A tryptophan on a helix of the probable chorismate pyruvate-lyase from Nitrosomonas europaea lay at the centre of this binding site, with several arginines around it. The starting design against this target was a 73-residue minibinder. All structures were modelled and all binding outcomes were predicted from them, not measured.

Target sequence: MKVNPPLAWHPAPVSAPVDLHWWLTHRGSLTRLIQDRCEHFRVEPIFQALATACIDELEVMNLRRQTRALVREVYLRCNETPVVFAHSIVRKEHLRGAWRGLSRLGNQSLGTMLFTNPLIQRTPLAFKKLKPHHPLFERACKRLQNRPADLWARRSLFILQHQPILVTEVFLPAIRRL

Starting binder: MTREQIEERIRQLQSILRSIFRILLANREKEEAAEAAGDPEAEAAIRAEDKPLFDLKRKVNQMIDYLEEQLRQ

The predicted pose of the binder on its target:
Amino acid sequence: MKVNPPLAWHPAPVSAPVDLHWWLTHRGSLTRLIQDRCEHFRVEPIFQALATACIDELEVMNLRRQTRALVREVYLRCNETPVVFAHSIVRKEHLRGAWRGLSRLGNQSLGTMLFTNPLIQRTPLAFKKLKPHHPLFERACKRLQNRPADLWARRSLFILQHQPILVTEVFLPAIRRL
Amino acid sequence: MTREQIEERIRQLQSILRSIFRILLANREKEEAAEAAGDPEAEAAIRAEDKPLFDLKRKVNQMIDYLEEQLRQ
Repeated sequence: MKVNPPLAWHPAPVSAPVDLHWWLTHRGSLTRLIQDRCEHFRVEPIFQALATACIDELEVMNLRRQTRALVREVYLRCNETPVVFAHSIVRKEHLRGAWRGLSRLGNQSLGTMLFTNPLIQRTPLAFKKLKPHHPLFERACKRLQNRPADLWARRSLFILQHQPILVTEVFLPAIRRL
Repeated sequence: MTREQIEERIRQLQSILRSIFRILLANREKEEAAEAAGDPEAEAAIRAEDKPLFDLKRKVNQMIDYLEEQLRQ
């Protein structure tokens, strides 16, 4: 089976500018890291519904193309400026299992929940430079005033009771000023 | 300042930012190694080194913002 290079995510953010590389490779809570450099932090929920996954999420989440999963999208905002777009996917049946209560997060940070439970295991980070044709690029830019040429993203699985949630974080231009 | 002078100053400041982040990345690697070795004194020393670097980065970014605004006038 051949891997389609446009769909691939990579084990290192090769070619990322050194400042973004520092952000992208942080192993701890991204929410905490932003809060430490931000006077007024806020999570803005912008989408939460059953929806189909991006094509490059299907294999890693063991989803078929038309299967709907719970998709949650938020902006992490610093002083009202969006610095990260977060996109998470969990299989619908796991909302009655390990990820019970996920749909009730509201304006709370998913990252805080994920890093406070010692039973949750995390896969290694994978990285991708998103171009305008990538579905997450358009979604990340939807509420931005200016659209960049590309965006760096990272993702990993968080696993509880063998039930994964895929979390993708798209780093927006304003984060480079933090 | 001329437009050319402003642009050159911005490039110099951007080079300083890259140098700061190279140090911060190297320090992350050292901090991870100290954690693995169970050396909390080394971990704390690295975090103390990083603090003024983040302060300097903030000031350099402010200077770049000011100069970029001058180019827009």

On the binder's first helix, R18, F21 and L25 covered a patch formed by target V18, D19, H21 and the central W22. Binder R28 hydrogen-bonded to target W22 and T25, and binder E32 paired with target R27. On the second helix, F54 lay against target W22 and R37, while binder K57, N61, D65 and E68 met the target's last residues, R177 and L178. Each variant below carried substitutions in the binder and was compared with its parent, the best design up to then.

## Variant 1: position 61

For the variant with N to Y at position 61, predicted affinity held steady. The asparagine had rested against target R177. The tyrosine kept that contact and added hydrogen bonds to target D19 and the R176 backbone, but binder E68 lost its salt bridge to target R177, possibly cancelling the gain. The parent was kept.

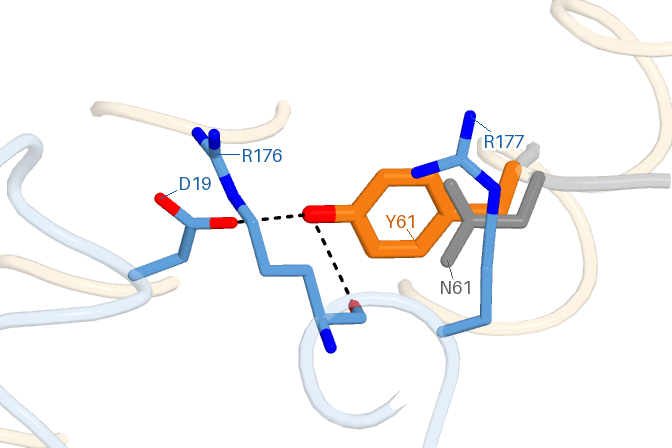
N to Y at position 61, with the old side chain in gray, the new one in orange, and target D19, R176 and R177 in blue. Dashes in these pictures mark polar contacts in a single prediction; only those that persist from model to model count as bonds in the text.

## Variant 2: positions 28 and 65

Introducing R to M at position 28 and D to N at position 65 left predicted binding intact. Methionine lay against target W22, T25 and H26 without the arginine's hydrogen bonds, and N65 gave up the salt bridge to target R177. A new hydrogen bond from binder E31 to target H26 may have partly compensated. Neither substitution was retained.

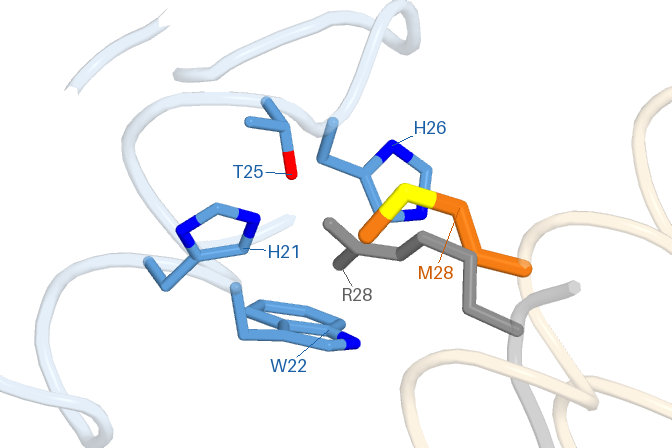
R to M at position 28, beside target H21, W22, T25 and H26.

## Variant 3: positions 25 and 57

L to S at position 25 and K to E at position 57: predicted binding deteriorated sharply versus the parent. The leucine had covered target V18, H21 and W22, and the lysine had bonded to the target's L178 backbone. The variant could not be placed reliably and was dropped. Lost hydrophobic cover and a charge reversal near the target's C-terminus were both plausible causes.

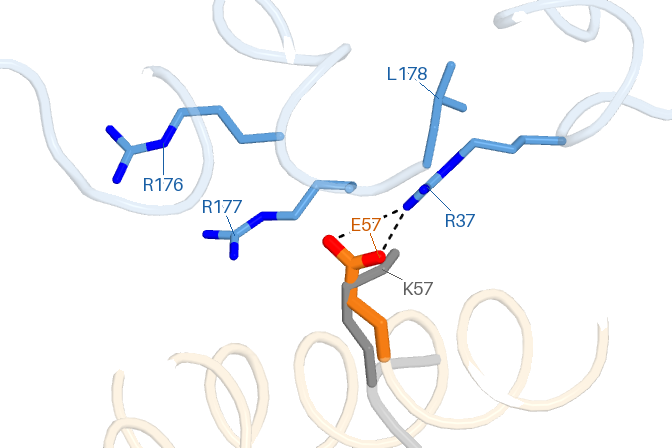
K to E at position 57, with target R37, R176, R177 and L178.

## Variant 4: position 54

For the variant with F to D at position 54, predicted affinity improved. The phenylalanine's packing against target W22 and R37 gave way to a salt bridge with R37, suggesting that pairing this charge more than repaid the loss of the ring. This variant became the parent.

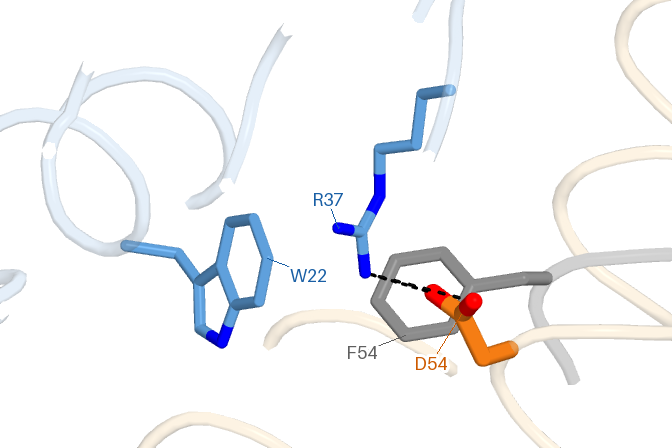
F to D at position 54, next to target W22 and R37.

## Variant 5: positions 5 and 61

Introducing Q to E at position 5 and N to Q at position 61 left computed binding about the same. Position 5 made no lasting contact in either form, and the longer amide at 61 leaned on target R177 as the shorter one had. The parent stayed.

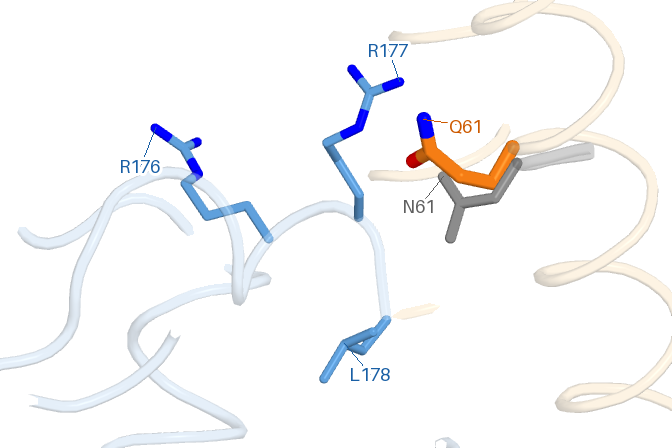
N to Q at position 61, near target R176, R177 and L178.

## Variant 6: position 54

D to W at position 54: predicted binding held steady versus the parent. Tryptophan replaced the salt bridge with packing against target W22 and R37, and binder K57 no longer sat near the like charge of target R37. A broad ring and an acid appeared to serve about equally here, and D54 remained.

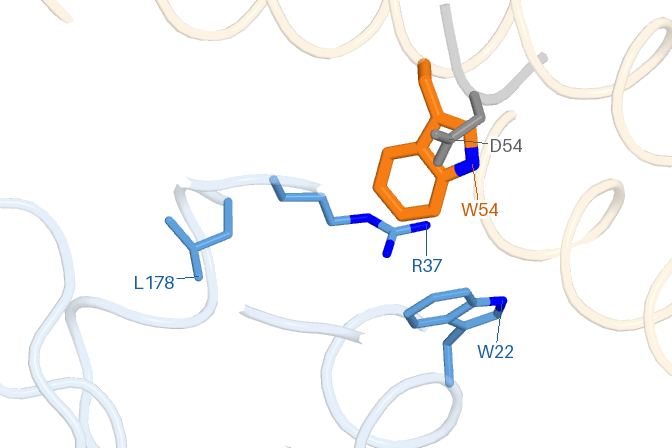
D to W at position 54, with target W22, R37 and L178.

## Variant 7: positions 30 and 54

For the variant with K to A at position 30 and D to W at position 54, modelled affinity was little changed. Position 30 had no stable contact before or after, and the tryptophan again lay on target W22 and R37. Binder K57 and N61 gained hydrogen bonds to target R177, to no evident benefit. Neither substitution was kept.

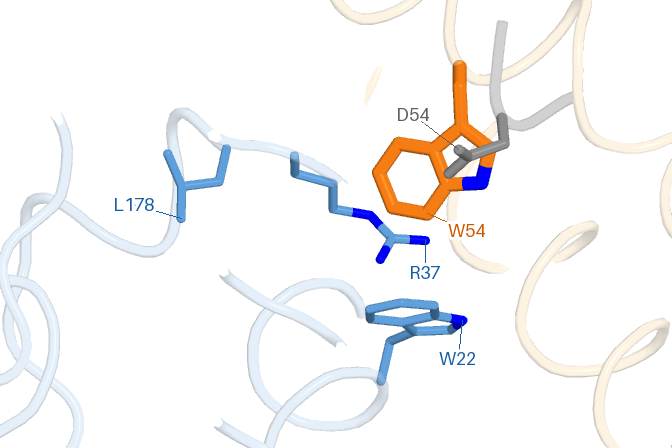
D to W at position 54, among target W22, R37 and L178.

## Variant 8: positions 54 and 61

Introducing D to W at position 54 and N to Q at position 61 raised predicted binding. W54 traded the salt bridge for packing on target W22 and R37, while Q61 only grazed target R177. Binder K57 bonded to the target's R176 backbone and no longer lay near target R37. Neither substitution had helped in earlier variants, so the gain seemed to depend on the pair. Both were carried forward.

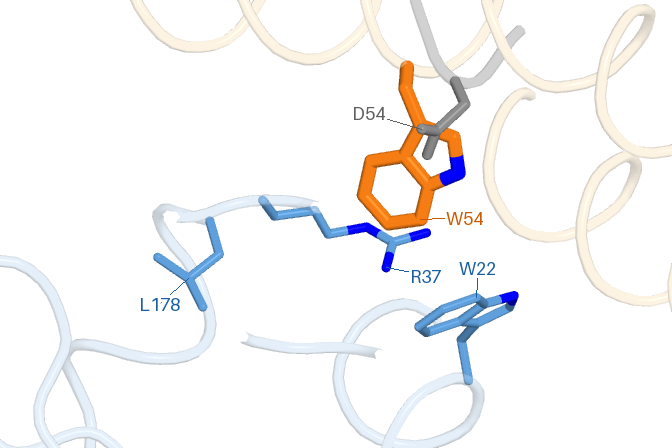
D to W at position 54, shown against target W22, R37 and L178.

## Variant 9: positions 26 and 54

A to R at position 26 and W to F at position 54: predicted binding deteriorated versus the parent. Position 26 stayed out of contact, and the smaller ring still met target W22 and R37. However, binder K57 lost its bond to target R176, and binder D65 its salt bridge to target R177. A looser hold on the target's tail may explain the decline, and the pair was discarded.

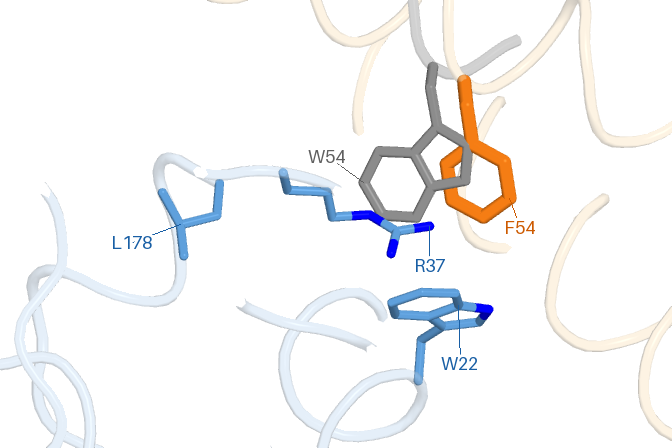
W to F at position 54, with target W22, R37 and L178.

## Variant 10: positions 22 and 57

For the variant with R to M at position 22 and K to Y at position 57, predicted affinity declined steeply. Binder R22 had only brushed target V18, whereas K57 had bonded to the target's R176 backbone. No dependable pose emerged, and the parent stood. As variant 3 also lacked K57, the lysine was the likelier cause, though it was never changed alone.

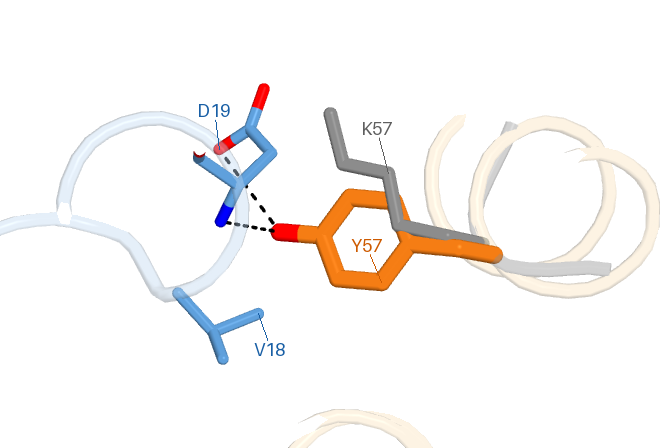
K to Y at position 57, with the old binder overlaid on the new pose and target V18 and D19 drawn.

## Variant 11: positions 21 and 22

Introducing F to M at position 21 and R to V at position 22 left predicted binding intact. Methionine covered target V18, D19 and W22 as phenylalanine had, suggesting that a flexible hydrophobic chain could stand in for the ring. The valine lost the arginine's marginal contact with target V18. Neither was adopted.

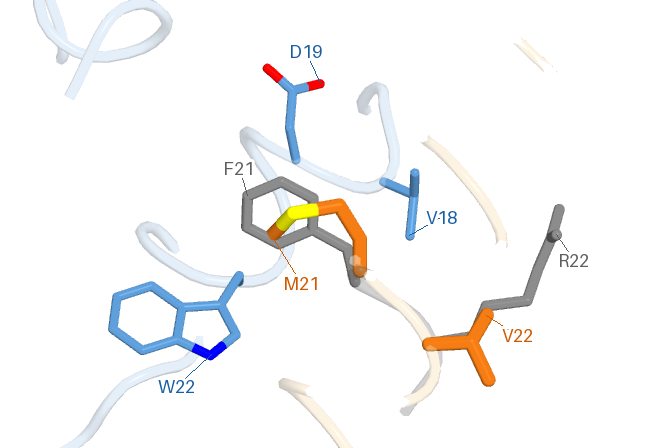
F to M at position 21 and R to V at position 22, by target V18, D19 and W22.

## Variant 12: positions 21 and 24

F to K at position 21 and L to I at position 24: computed binding fell below the parent's. Isoleucine made fuller contact with target W22 than leucine had. Lysine formed a salt bridge with target D19, but left target V18 and W22 and approached the positive target R176. Binder R28 also lost hydrogen bonds to target W22 and T25. The new ion pair apparently could not repay these costs, and the variant was dropped.

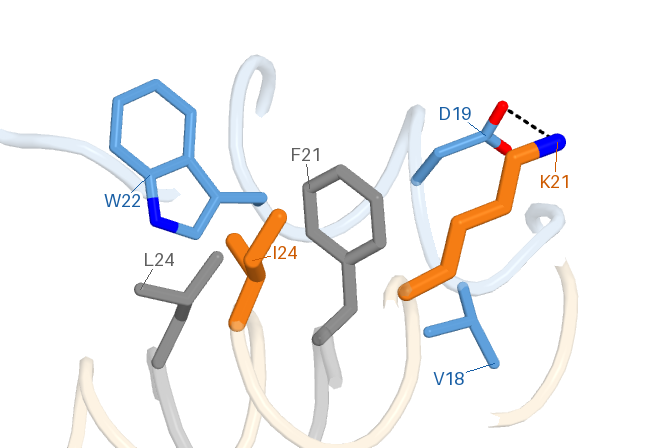
F to K at position 21 and L to I at position 24, by target V18, D19 and W22.

## Variant 13: position 18

For the variant with R to V at position 18, predicted affinity held steady. Both side chains rested on the target's V18, so this contact probably relied on nonpolar atoms more than on charge. The parent kept its arginine.

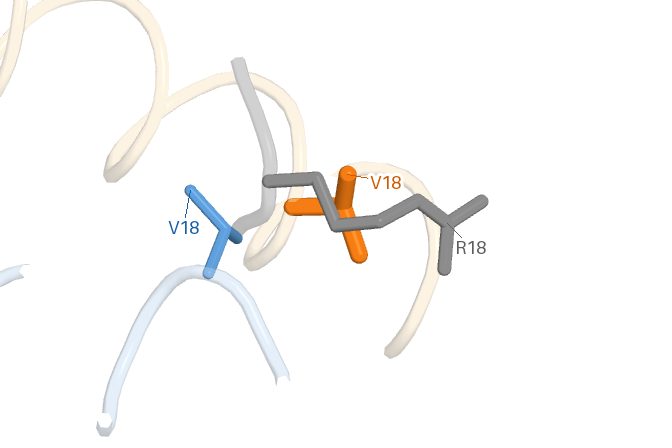
R to V at binder position 18, opposite target V18.

## Variant 14: positions 28 and 62

Introducing R to Q at position 28 and Q to K at position 62 raised predicted binding. Q28 kept the hydrogen bonds to target T25 and the W22 backbone but no longer packed against W22. Binder W54 now reached target W23, and binder E32 added packing on target R27. Position 62 made no lasting contact either way, so the shorter, neutral Q28 was the likelier contributor, though it was not isolated. Both substitutions passed into the parent.

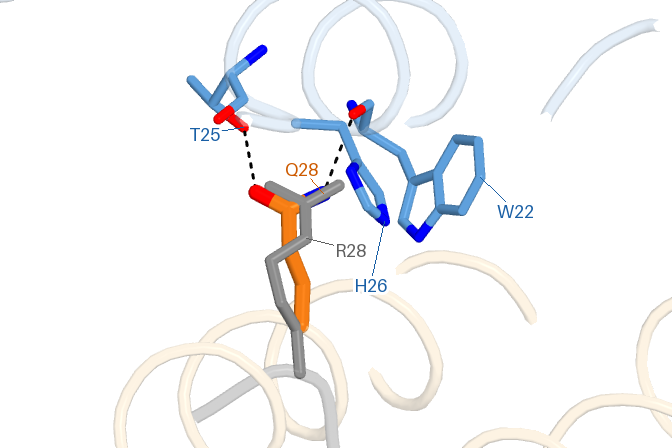
R to Q at position 28, with target W22, T25 and H26.

## Variant 15: positions 32 and 63

E to W at position 32 and M to R at position 63: modelled binding stayed level with the parent's. Tryptophan lay against target R27 without the glutamate's salt bridge, suggesting that this ion pair was replaceable. Position 63 remained off the interface, and the parent was unchanged.

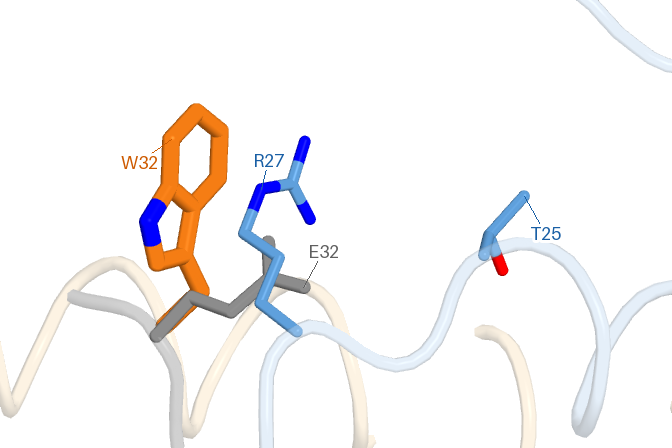
E to W at position 32, near target T25 and R27.

## Variant 16: positions 15 and 28

For the variant with S to A at position 15 and Q to R at position 28, predicted affinity declined. Neither residue at 15 engaged the target. Arginine still bonded to target W22 and T25, but binder W54 lost target W23 and binder E32 lost its packing on target R27. This mirrored variant 14 and supported a preference for glutamine, so the parent was retained.

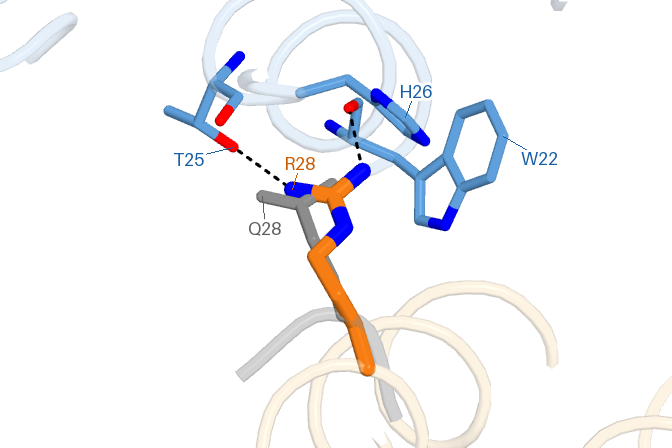
Q to R at position 28, with target W22, T25 and H26.

## Variant 17: position 65

Introducing D to N at position 65 left predicted binding intact. The salt bridge to target R177 became a hydrogen bond, while binder E68 paired with that arginine and perhaps made up the difference. D65 stayed.

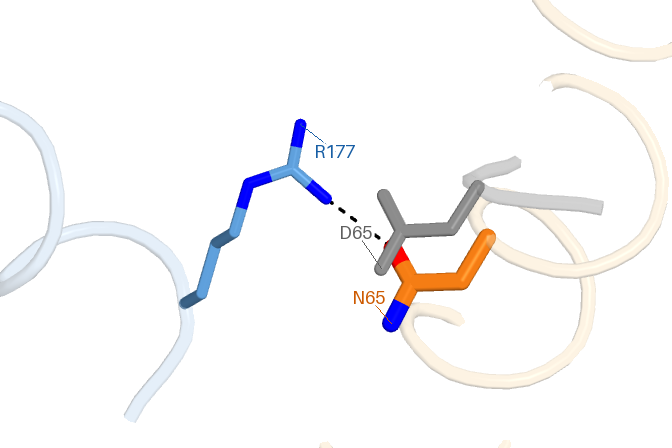
D to N at position 65, facing target R177.

## Variant 18: positions 18 and 58

R to F at position 18 and R to Q at position 58: predicted binding held steady versus the parent. Phenylalanine took over the contact with target V18. Q58 exchanged packing on target L178 for hydrogen bonds to the backbone of target R177 and L178, apparently an even trade. Neither was carried forward.

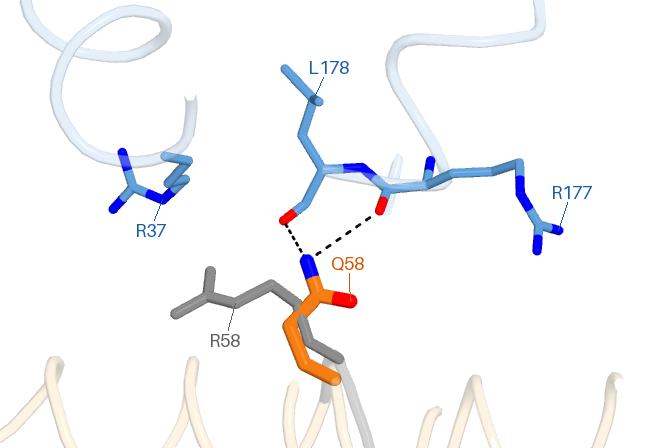
R to Q at position 58, with target R37, R177 and L178.

## The final design and the target's preferences

The best design overall was variant 14, which was predicted to bind far better than the start. It carried R to Q at position 28, F to W at position 54, N to Q at position 61 and Q to K at position 62.

Final binder: MTREQIEERIRQLQSILRSIFRILLANQEKEEAAEAAGDPEAEAAIRAEDKPLWDLKRKVQKMIDYLEEQLRQ

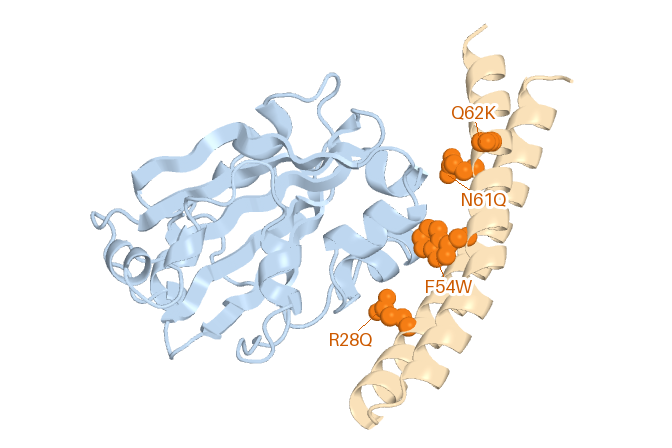
The final complex, with the target in pale blue, the binder in pale orange and the side chains that differ from the start as orange spheres.

On the binder's first helix, the predictions favored hydrophobic side chains at positions 21 and 25 over target W22 and its neighbours, and glutamine at 28 to bond with target T25 and the W22 backbone. On the second helix, they favored tryptophan at 54 against target W22 and R37 when paired with glutamine at 61; without that partner, aspartate did as well. They also favored keeping lysine at 57 to bond with the backbone of the target's tail. Binder positions 18, 32, 58 and 65 touched the target but tolerated the alternatives tried.

The predictions argued against lysine at 21, serine at 25, glutamate or tyrosine at 57, and a return to arginine at 28 or phenylalanine at 54. Each of these was seen alongside a second substitution, so its individual cost remained an inference.